User: My target is an integrase from Nocardioides sp. S5, possibly a single domain: MAGTRRLNEYLLAAHRDGRIKLASIAKMHSYHLARCLQFVRARRAQQAAHRQGMAVDEWVTLHGEPSTCLAQTTRDDFRAYSEHRRATVKHNSWNTEESSIAGFFSYAADVGWIERDPRPL

My starting design is a nanobody: QVQLVESGGGLVQAGGSLRLSCAASGSVSGIYLTGWYRQAPGKQRELVAVILSGGLTGYADSVEGRSTISSDNAKNTVYLQLSSLKPEDTAVYYCNALKMAGPGSPDVYLYWGQGTQVTVSS

A model of the two together, with the target as the first chain:
């Protein structure tokens, strides 16, 4: 699966270090992180299709799915994702989802995959 | 749509082994995670093992050391090998799969199989 290597490394490390339980990976963290990743990848495809004046389905047929990984999430990407999710889910559900995503970005910053967390302070 | 079908359950004596299969069909591209769960009578469904795309695996404490989860991507099938079976392993075993929707879509989907019975006799 393109773009998931660092996501998988994070989940394994967090579990090995006792920060998250296996059941939470299968049920919550993987689901939250995968949704965020897919949103960012969809944004990349949509942005590229728009620049080329074509439908996103057409763009993906020609170029394939973007290989963007979750570590490449920008501040604008995350703001858009947060707005999308808050319109769809209850406040407490978003807080739980954001906490899952924060774990990834904190880890990514700590191990040097990114310079800073893209979430607002 | 993804359909998941479990098989390989049955009656086995304590100390024995079984291999369960979770065969995926339909729109199987984009499956990121497959999990095996079990539910014994009167108990909540509990996670047994997971496999992530790329081959990373994890196991619940209750089966660590006596189980192996693996995949055959050519057959779109995930296996759970259970060995040194105990009466406490008696349950209906379910698989699930988390699928990323694919190009241009931010959606993520979760699918469940119907389950397969494992009965371990003393």
């Amino acid at each position: 699966m393109a773009g998931t290597r660092r996501l998988n490394e994070y989940l394994l490390a967090a579990h090995r270090d006792g920060r998250i339980k296996l059941a939470s990976i299968a049920k919550m963290h993987s689901y939250h992180l995968a949704r965020c990743l897919q949103f960012v990848r969809a944004r990349r495809a949509q942005q590229a299709a728009h620049r080329q004046g074509m439908a996103v389905d057409e763009w993906v047929t020609l170029h394939g799915e973007p290989s963007t990984c979750l570590a490449q999430t920008t501040r604008d990407d995350f703001r858009a994702y947060s707005e999308h999710r808050r319109a769809t889910v209850k406040h407490n559900s978003w807080n739980t989802e954001e906490s899952s995503i924060a774990g990834f970005f904190s880890y990514a910053a700590d191990v040097g995959w990114i310079e800073r967390d893209p979430r607002p302070l | 749509q993804v359909q998941l079908v479990e098989s390989g359950g049955g009656l086995v004596q304590a100390g024995g082994s079984l291999r369960l299969s979770c065969a995926a069909s339909g729109s199987v591209s984009g499956i990121y995670l497959t999990g095996w769960y079990r539910q014994a009578p009167g108990k909540q469904r509990e996670l047994v093992a997971v496999i992530l795309s790329g081959g990373l695996t994890g196991y619940a404490d209750s089966v660590e050391g006596r189980s192996t989860i693996s995949s055959d991507n050519a057959k779109n099938t995930v296996y759970l090998q259970l060995s040194s079976l105990k009466p406490e392993d008696t349950a209906v075993y379910y698989c699930n799969a988390l699928k990323m929707a694919g190009p241009g879509s931010p959606d993520v989907y979760l699918y469940w199989g119907q389950g397969t019975q494992v009965t371990v006799s003393s």

How does it sit on the target?

Reply: Every structure and outcome here is computed, and none is measured. Numbering runs sequentially along each chain, not by an antibody scheme.

The binder covers a mostly helical surface. Its Y32 in CDR1 lies against target T4, L7 and N8 and hydrogen bonds to N8, which binder L52 and L56 in CDR2 also touch. Framework L47 rests on target L22, A23 and A26. In CDR3, L98, M100, P106 and V108 follow the target from Y31 to F39, while binder P103 reaches target V60 and E65.

User: Is mutating the binder from L to N at position 52 and V to E at position 108 expected to increase affinity?

Reply: No, a large decrease is expected, so the start remains the working design. Binder L52 touches target N8, and V108 meets target Y31, A34 and R35, but the candidate cannot be placed reliably. Burying polar groups at these sites may be costly.

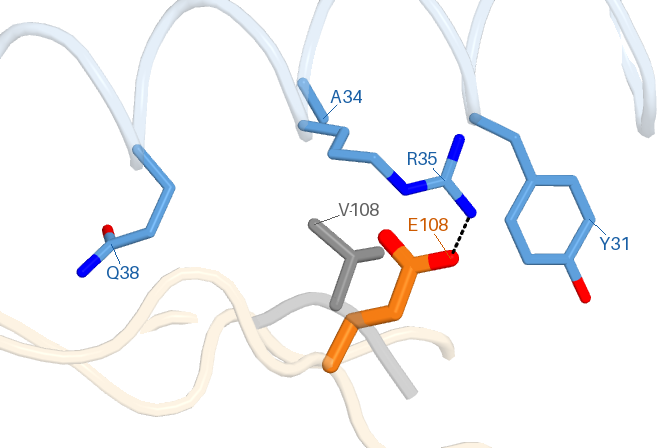
V to E at position 108, with the old side chain gray, the new one orange, and target Y31, A34 and R35 blue. These views use one predicted model apiece and draw its polar contacts as dashes; the text goes by what most predictions agree on, which may be fewer bonds.

User: Are L to F at position 52 and P to F at position 106 likely to hurt the interaction?

Reply: No, they are predicted to help, and this becomes the working design. Binder F52 keeps target N8 and adds L11 and L12, while F106 trades target F39 for Q38 and A42. The backbone hydrogen bond to target Q38 passes from binder S105 to A101, and S53 loses its bond to target N8. The rings plausibly cover more nonpolar surface, though neither can be credited alone.

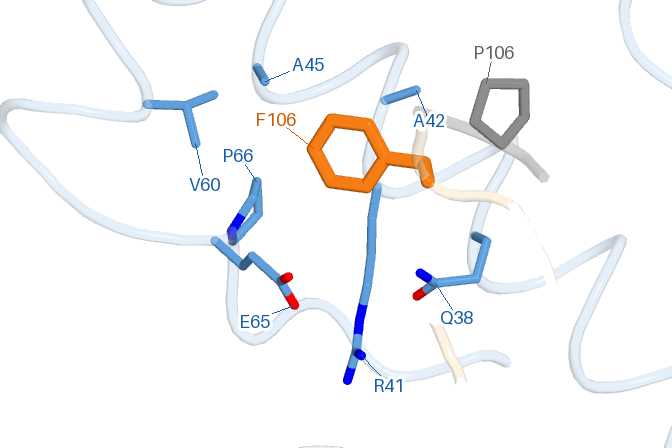
P to F at position 106, with target Q38, R41 and A42.

User: What follows from S to H at position 53 and M to Y at position 100?

Reply: Decline, predicted to be steep. Binder S53 bonds to the backbone of target M1, and M100 fits against target A34, L37 and Q38. No dependable pose emerges for the candidate, perhaps because rigid rings crowd these sites.

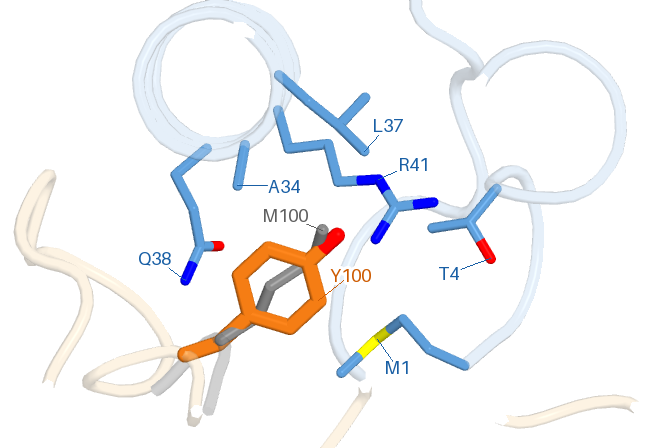
M to Y at position 100, with target A34, L37 and Q38.

User: Does L to F at position 98 with P to A at position 103 outperform the working design?

Reply: No, it is predicted to underperform badly. Binder residue 98 moves from target Y31 to A26. A103 keeps target V60 and E65 and adds a backbone bond to E65, but binder Y32 loses target T4, L7 and its bond to N8. The shifted pose seems to cost more than it gains.

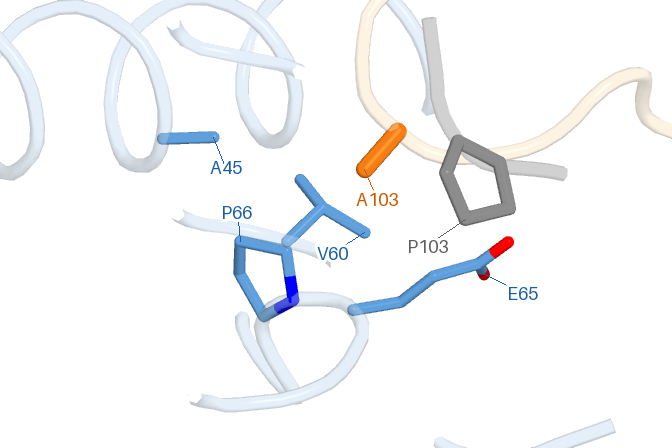
P to A at position 103 near target V60 and E65, with the old binder laid onto the new pose.

User: Summarise the effect of G to H at position 58 and F to Y at position 106.

Reply: Greatly reduced binding is predicted, with no trustworthy pose. Binder G58 grazes target L22, and F106 lies on target Q38 and A42. There may be too little room for histidine, or no partner for the added hydroxyl.

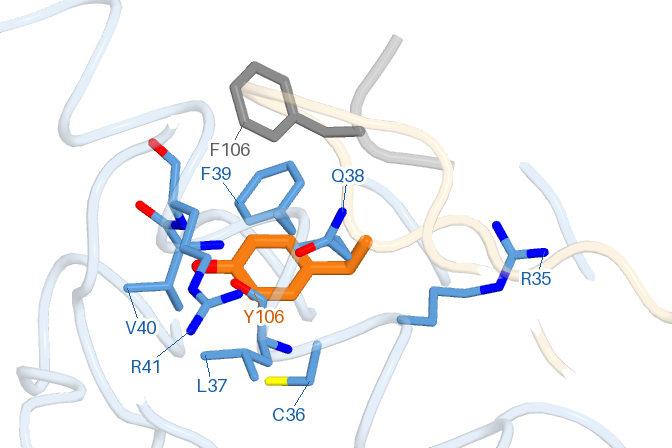
F to Y at position 106 near target Q38 and F39, with the candidate laid onto the earlier pose.

User: Do A to T at position 101 and G to V at position 104 make a poorer binder?

Reply: No, a roughly equivalent one is predicted, so the working design stays. Binder residue 101 still bonds to target Q38 through its backbone, which may explain the tolerance. V104 only brushes target V56, D57 and V60, where glycine has no lasting contact, and binder M100 loses target L37.

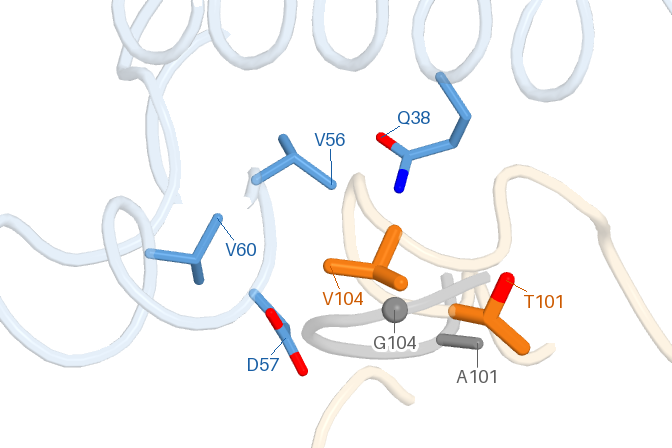
A to T at position 101 and G to V at position 104, with target Q38 and V60.

User: Are Y to I at position 32 and L to I at position 33 expected to increase affinity?

Reply: No, a decrease is expected. Binder I32 keeps only target M1, giving up T4, L7 and the N8 hydrogen bond, and binder S53 loses its bond to target M1. Position 33 is peripheral either way, so losing the tyrosine is the likelier cause.

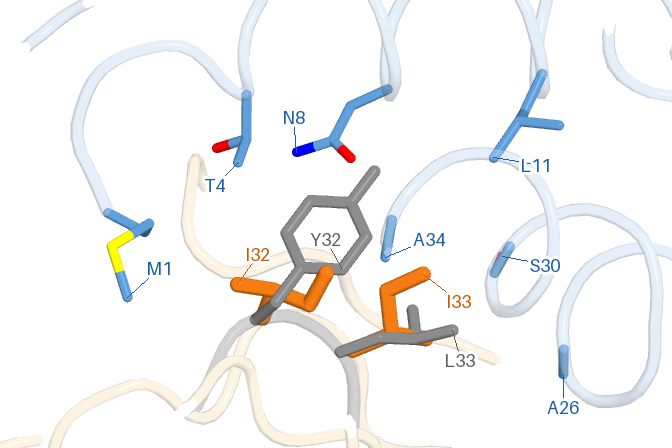
Y to I at position 32 and L to I at position 33, with target M1, N8 and S30.

User: Are T to S at position 57 and L to F at position 98 likely to hurt?

Reply: Yes, severe harm is predicted, and the pose is uncertain. Binder T57 hardly reaches target L12, whereas L98 rests on target Y31. This second setback involving F98 suggests the ring fits poorly.

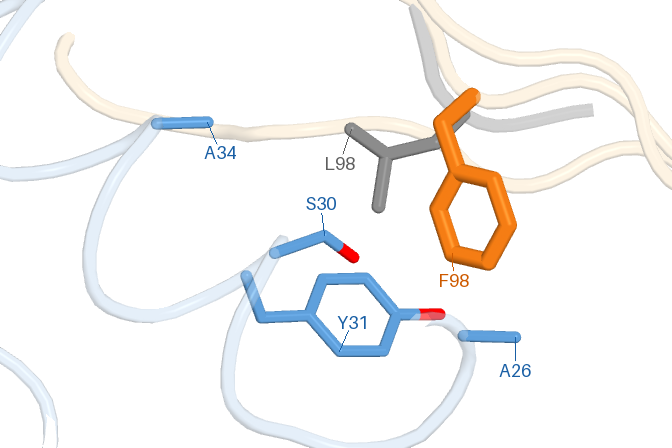
L to F at position 98, with target A26, S30 and Y31.

User: Describe F to D at position 52 with A to S at position 101.

Reply: Decline, a large one in the prediction, with no reliable pose. Serine could retain the backbone bond from binder A101 to target Q38, as threonine does. Suspicion therefore falls on aspartate, which replaces a ring against target L11 and L12 with a charge.

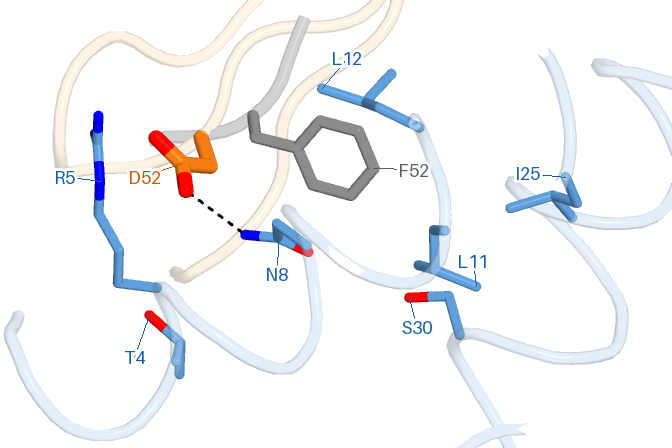
F to D at position 52, with target N8, L11 and L12.

User: Does I to Y at position 31 with F to D at position 52 outperform the working design?

Reply: No, its predicted binding is far weaker, and its placement is unresolved. Binder I31 only skims target M1. With D52 shared by two poor candidates, the target leucines beside it appear to want a nonpolar partner.

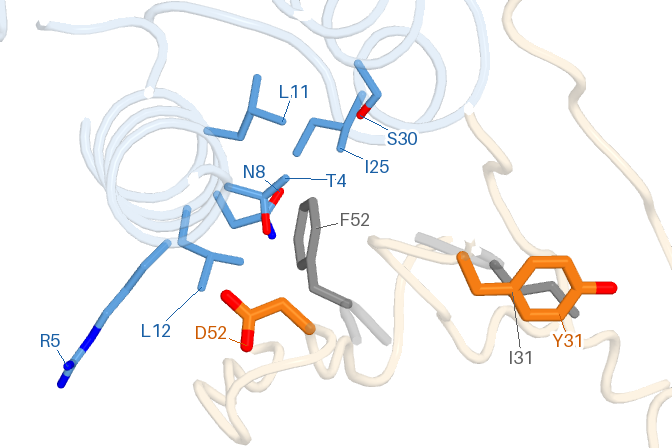
F to D at position 52 and I to Y at position 31, with target N8, L11 and L12.

User: Summarise Y to R at position 32 with P to R at position 103.

Reply: Sharply reduced binding is expected, with no convincing pose. Binder Y32 spans target M1, T4, L7 and N8, and P103 meets target V60 and E65. Flexible, charged arginines probably replace those rings poorly, even with a glutamate nearby.

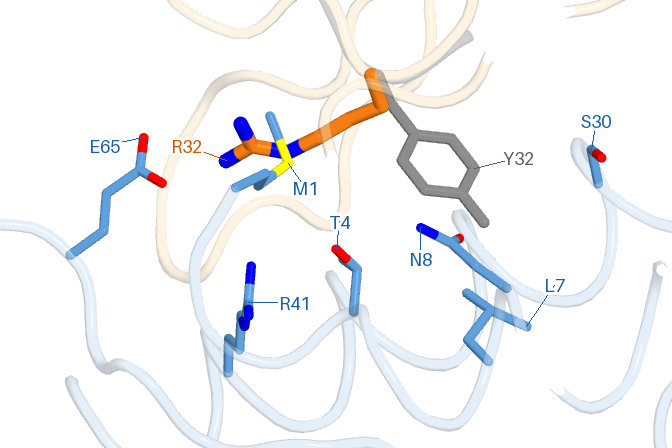
Y to R at position 32 near target T4, L7 and N8, with the candidate laid onto the earlier pose.

User: Do G to R at position 30 and D to L at position 107 make a poorer binder?

Reply: Yes, a poorer one is predicted. Both original residues touch the target only lightly, as does L107. Binder R30 gains a salt bridge to target E65, but L47, V50 and F106 lose target A26, L22 and A42, respectively. The lost packing may outweigh the charge pair.

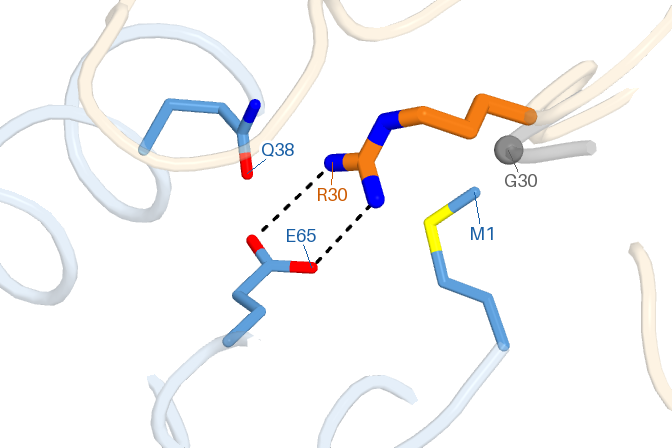
G to R at position 30, with target M1, Q38 and E65.

User: Are L to Y at position 98 and F to V at position 106 expected to increase affinity?

Reply: No, a large decrease is expected. Binder Y98 leaves target Y31 to hydrogen bond with the A26 backbone, and V106 swaps target Q38 and A42 for R35 and F39. Binder Y32 slides from target M1, T4 and L7 to S30 and A34, suggesting a less favorable seating overall.

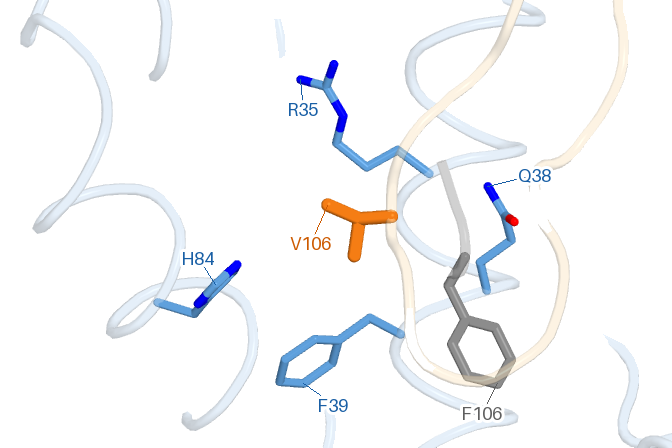
F to V at position 106 near target R35 and F39, with the old binder laid onto the new pose.

User: Are F to Y at position 52 and L to K at position 98 likely to hurt?

Reply: Yes, predicted binding falls steeply, and no clear pose remains. Binder F52 covers target N8, L11 and L12, and L98 meets target Y31. A hydroxyl or a charge could disrupt these largely nonpolar contacts.

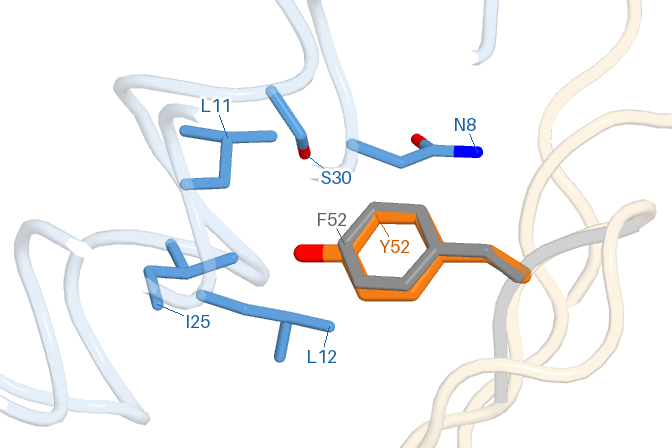
F to Y at position 52, with target N8, L11 and L12.

User: What verdict fits G to K at position 102 with F to Q at position 106?

Reply: Decline, computed to be large. Binder residue 102 trades a faint touch on target E65 for one on Q38. Binder Q106 leaves target Q38 and A42 for F39 and a hydrogen bond to H84. That may not repay the lost ring, and replacing glycine may also strain the loop.

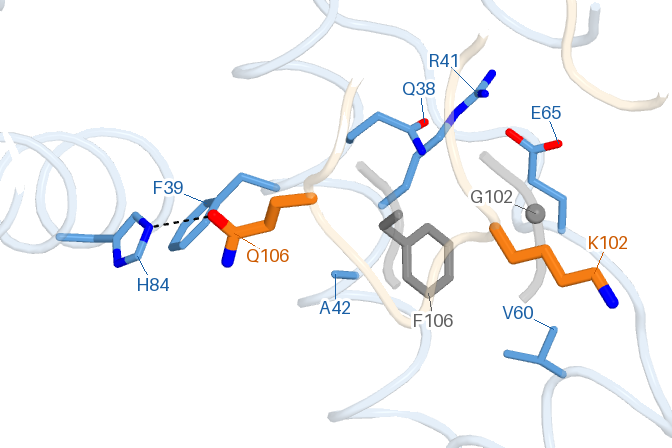
F to Q at position 106 and G to K at position 102, with target Q38, F39 and H84.

User: Does L to G at position 56 with G to P at position 104 outperform the working design?

Reply: Yes, it is predicted to, and both mutations are kept. Binder G56 gives up packing on target N8 and L12, and P104, like the glycine, has no stable contact, so their own contacts do not explain the gain. Nearby, binder P103 adds target D57, and F106 adds target A45 and a backbone bond to Q38. Proline may favorably shape CDR3, though its effect is not isolated.

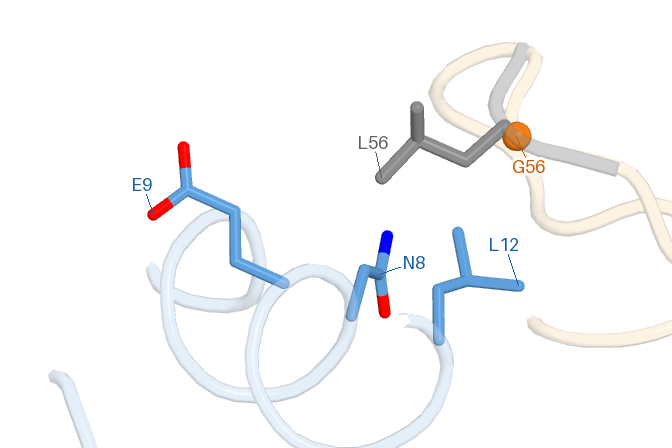
L to G at position 56, with target N8, E9 and L12.

User: Which design is best overall, and what does this target want?

Reply: The best carries F52, G56, P104 and F106, has a confidently modelled interface, and is predicted to bind far better than the start: QVQLVESGGGLVQAGGSLRLSCAASGSVSGIYLTGWYRQAPGKQRELVAVIFSGGGTGYADSVEGRSTISSDNAKNTVYLQLSSLKPEDTAVYYCNALKMAGPPSFDVYLYWGQGTQVTVSS

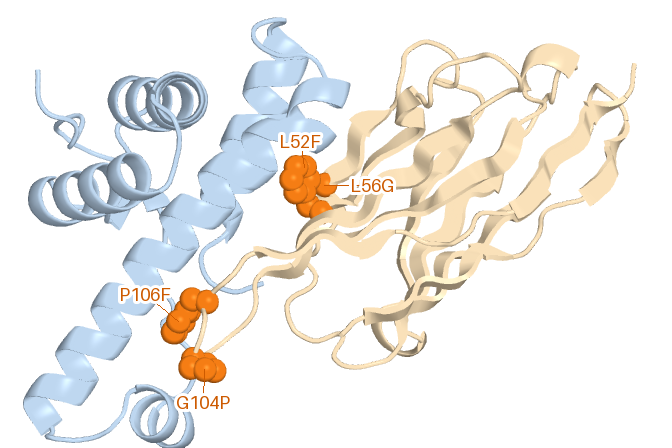
The final complex, with the target pale blue, the binder pale orange and side chains differing from the start as orange spheres.

Because the mutations come in pairs, individual preferences are inferences. The predictions favor tyrosine at binder position 32 to pack and hydrogen bond at target N8, phenylalanine at 52 against target L11 and L12, and phenylalanine at 106 against target Q38, R41, A42, A45 and P66. They also favor keeping nonpolar, nonaromatic L98, M100 and V108 along the target helix bearing Y31 and A34. Binder L47 and V50 cover target L22, P103 meets target V60, and the backbone of binder A101 bonds to target Q38, with proline at 104 possibly supporting the loop.

They disfavor charged or small polar residues at the main packing sites, rings at 98, and new hydrogen bonds or salt bridges gained at the expense of existing packing.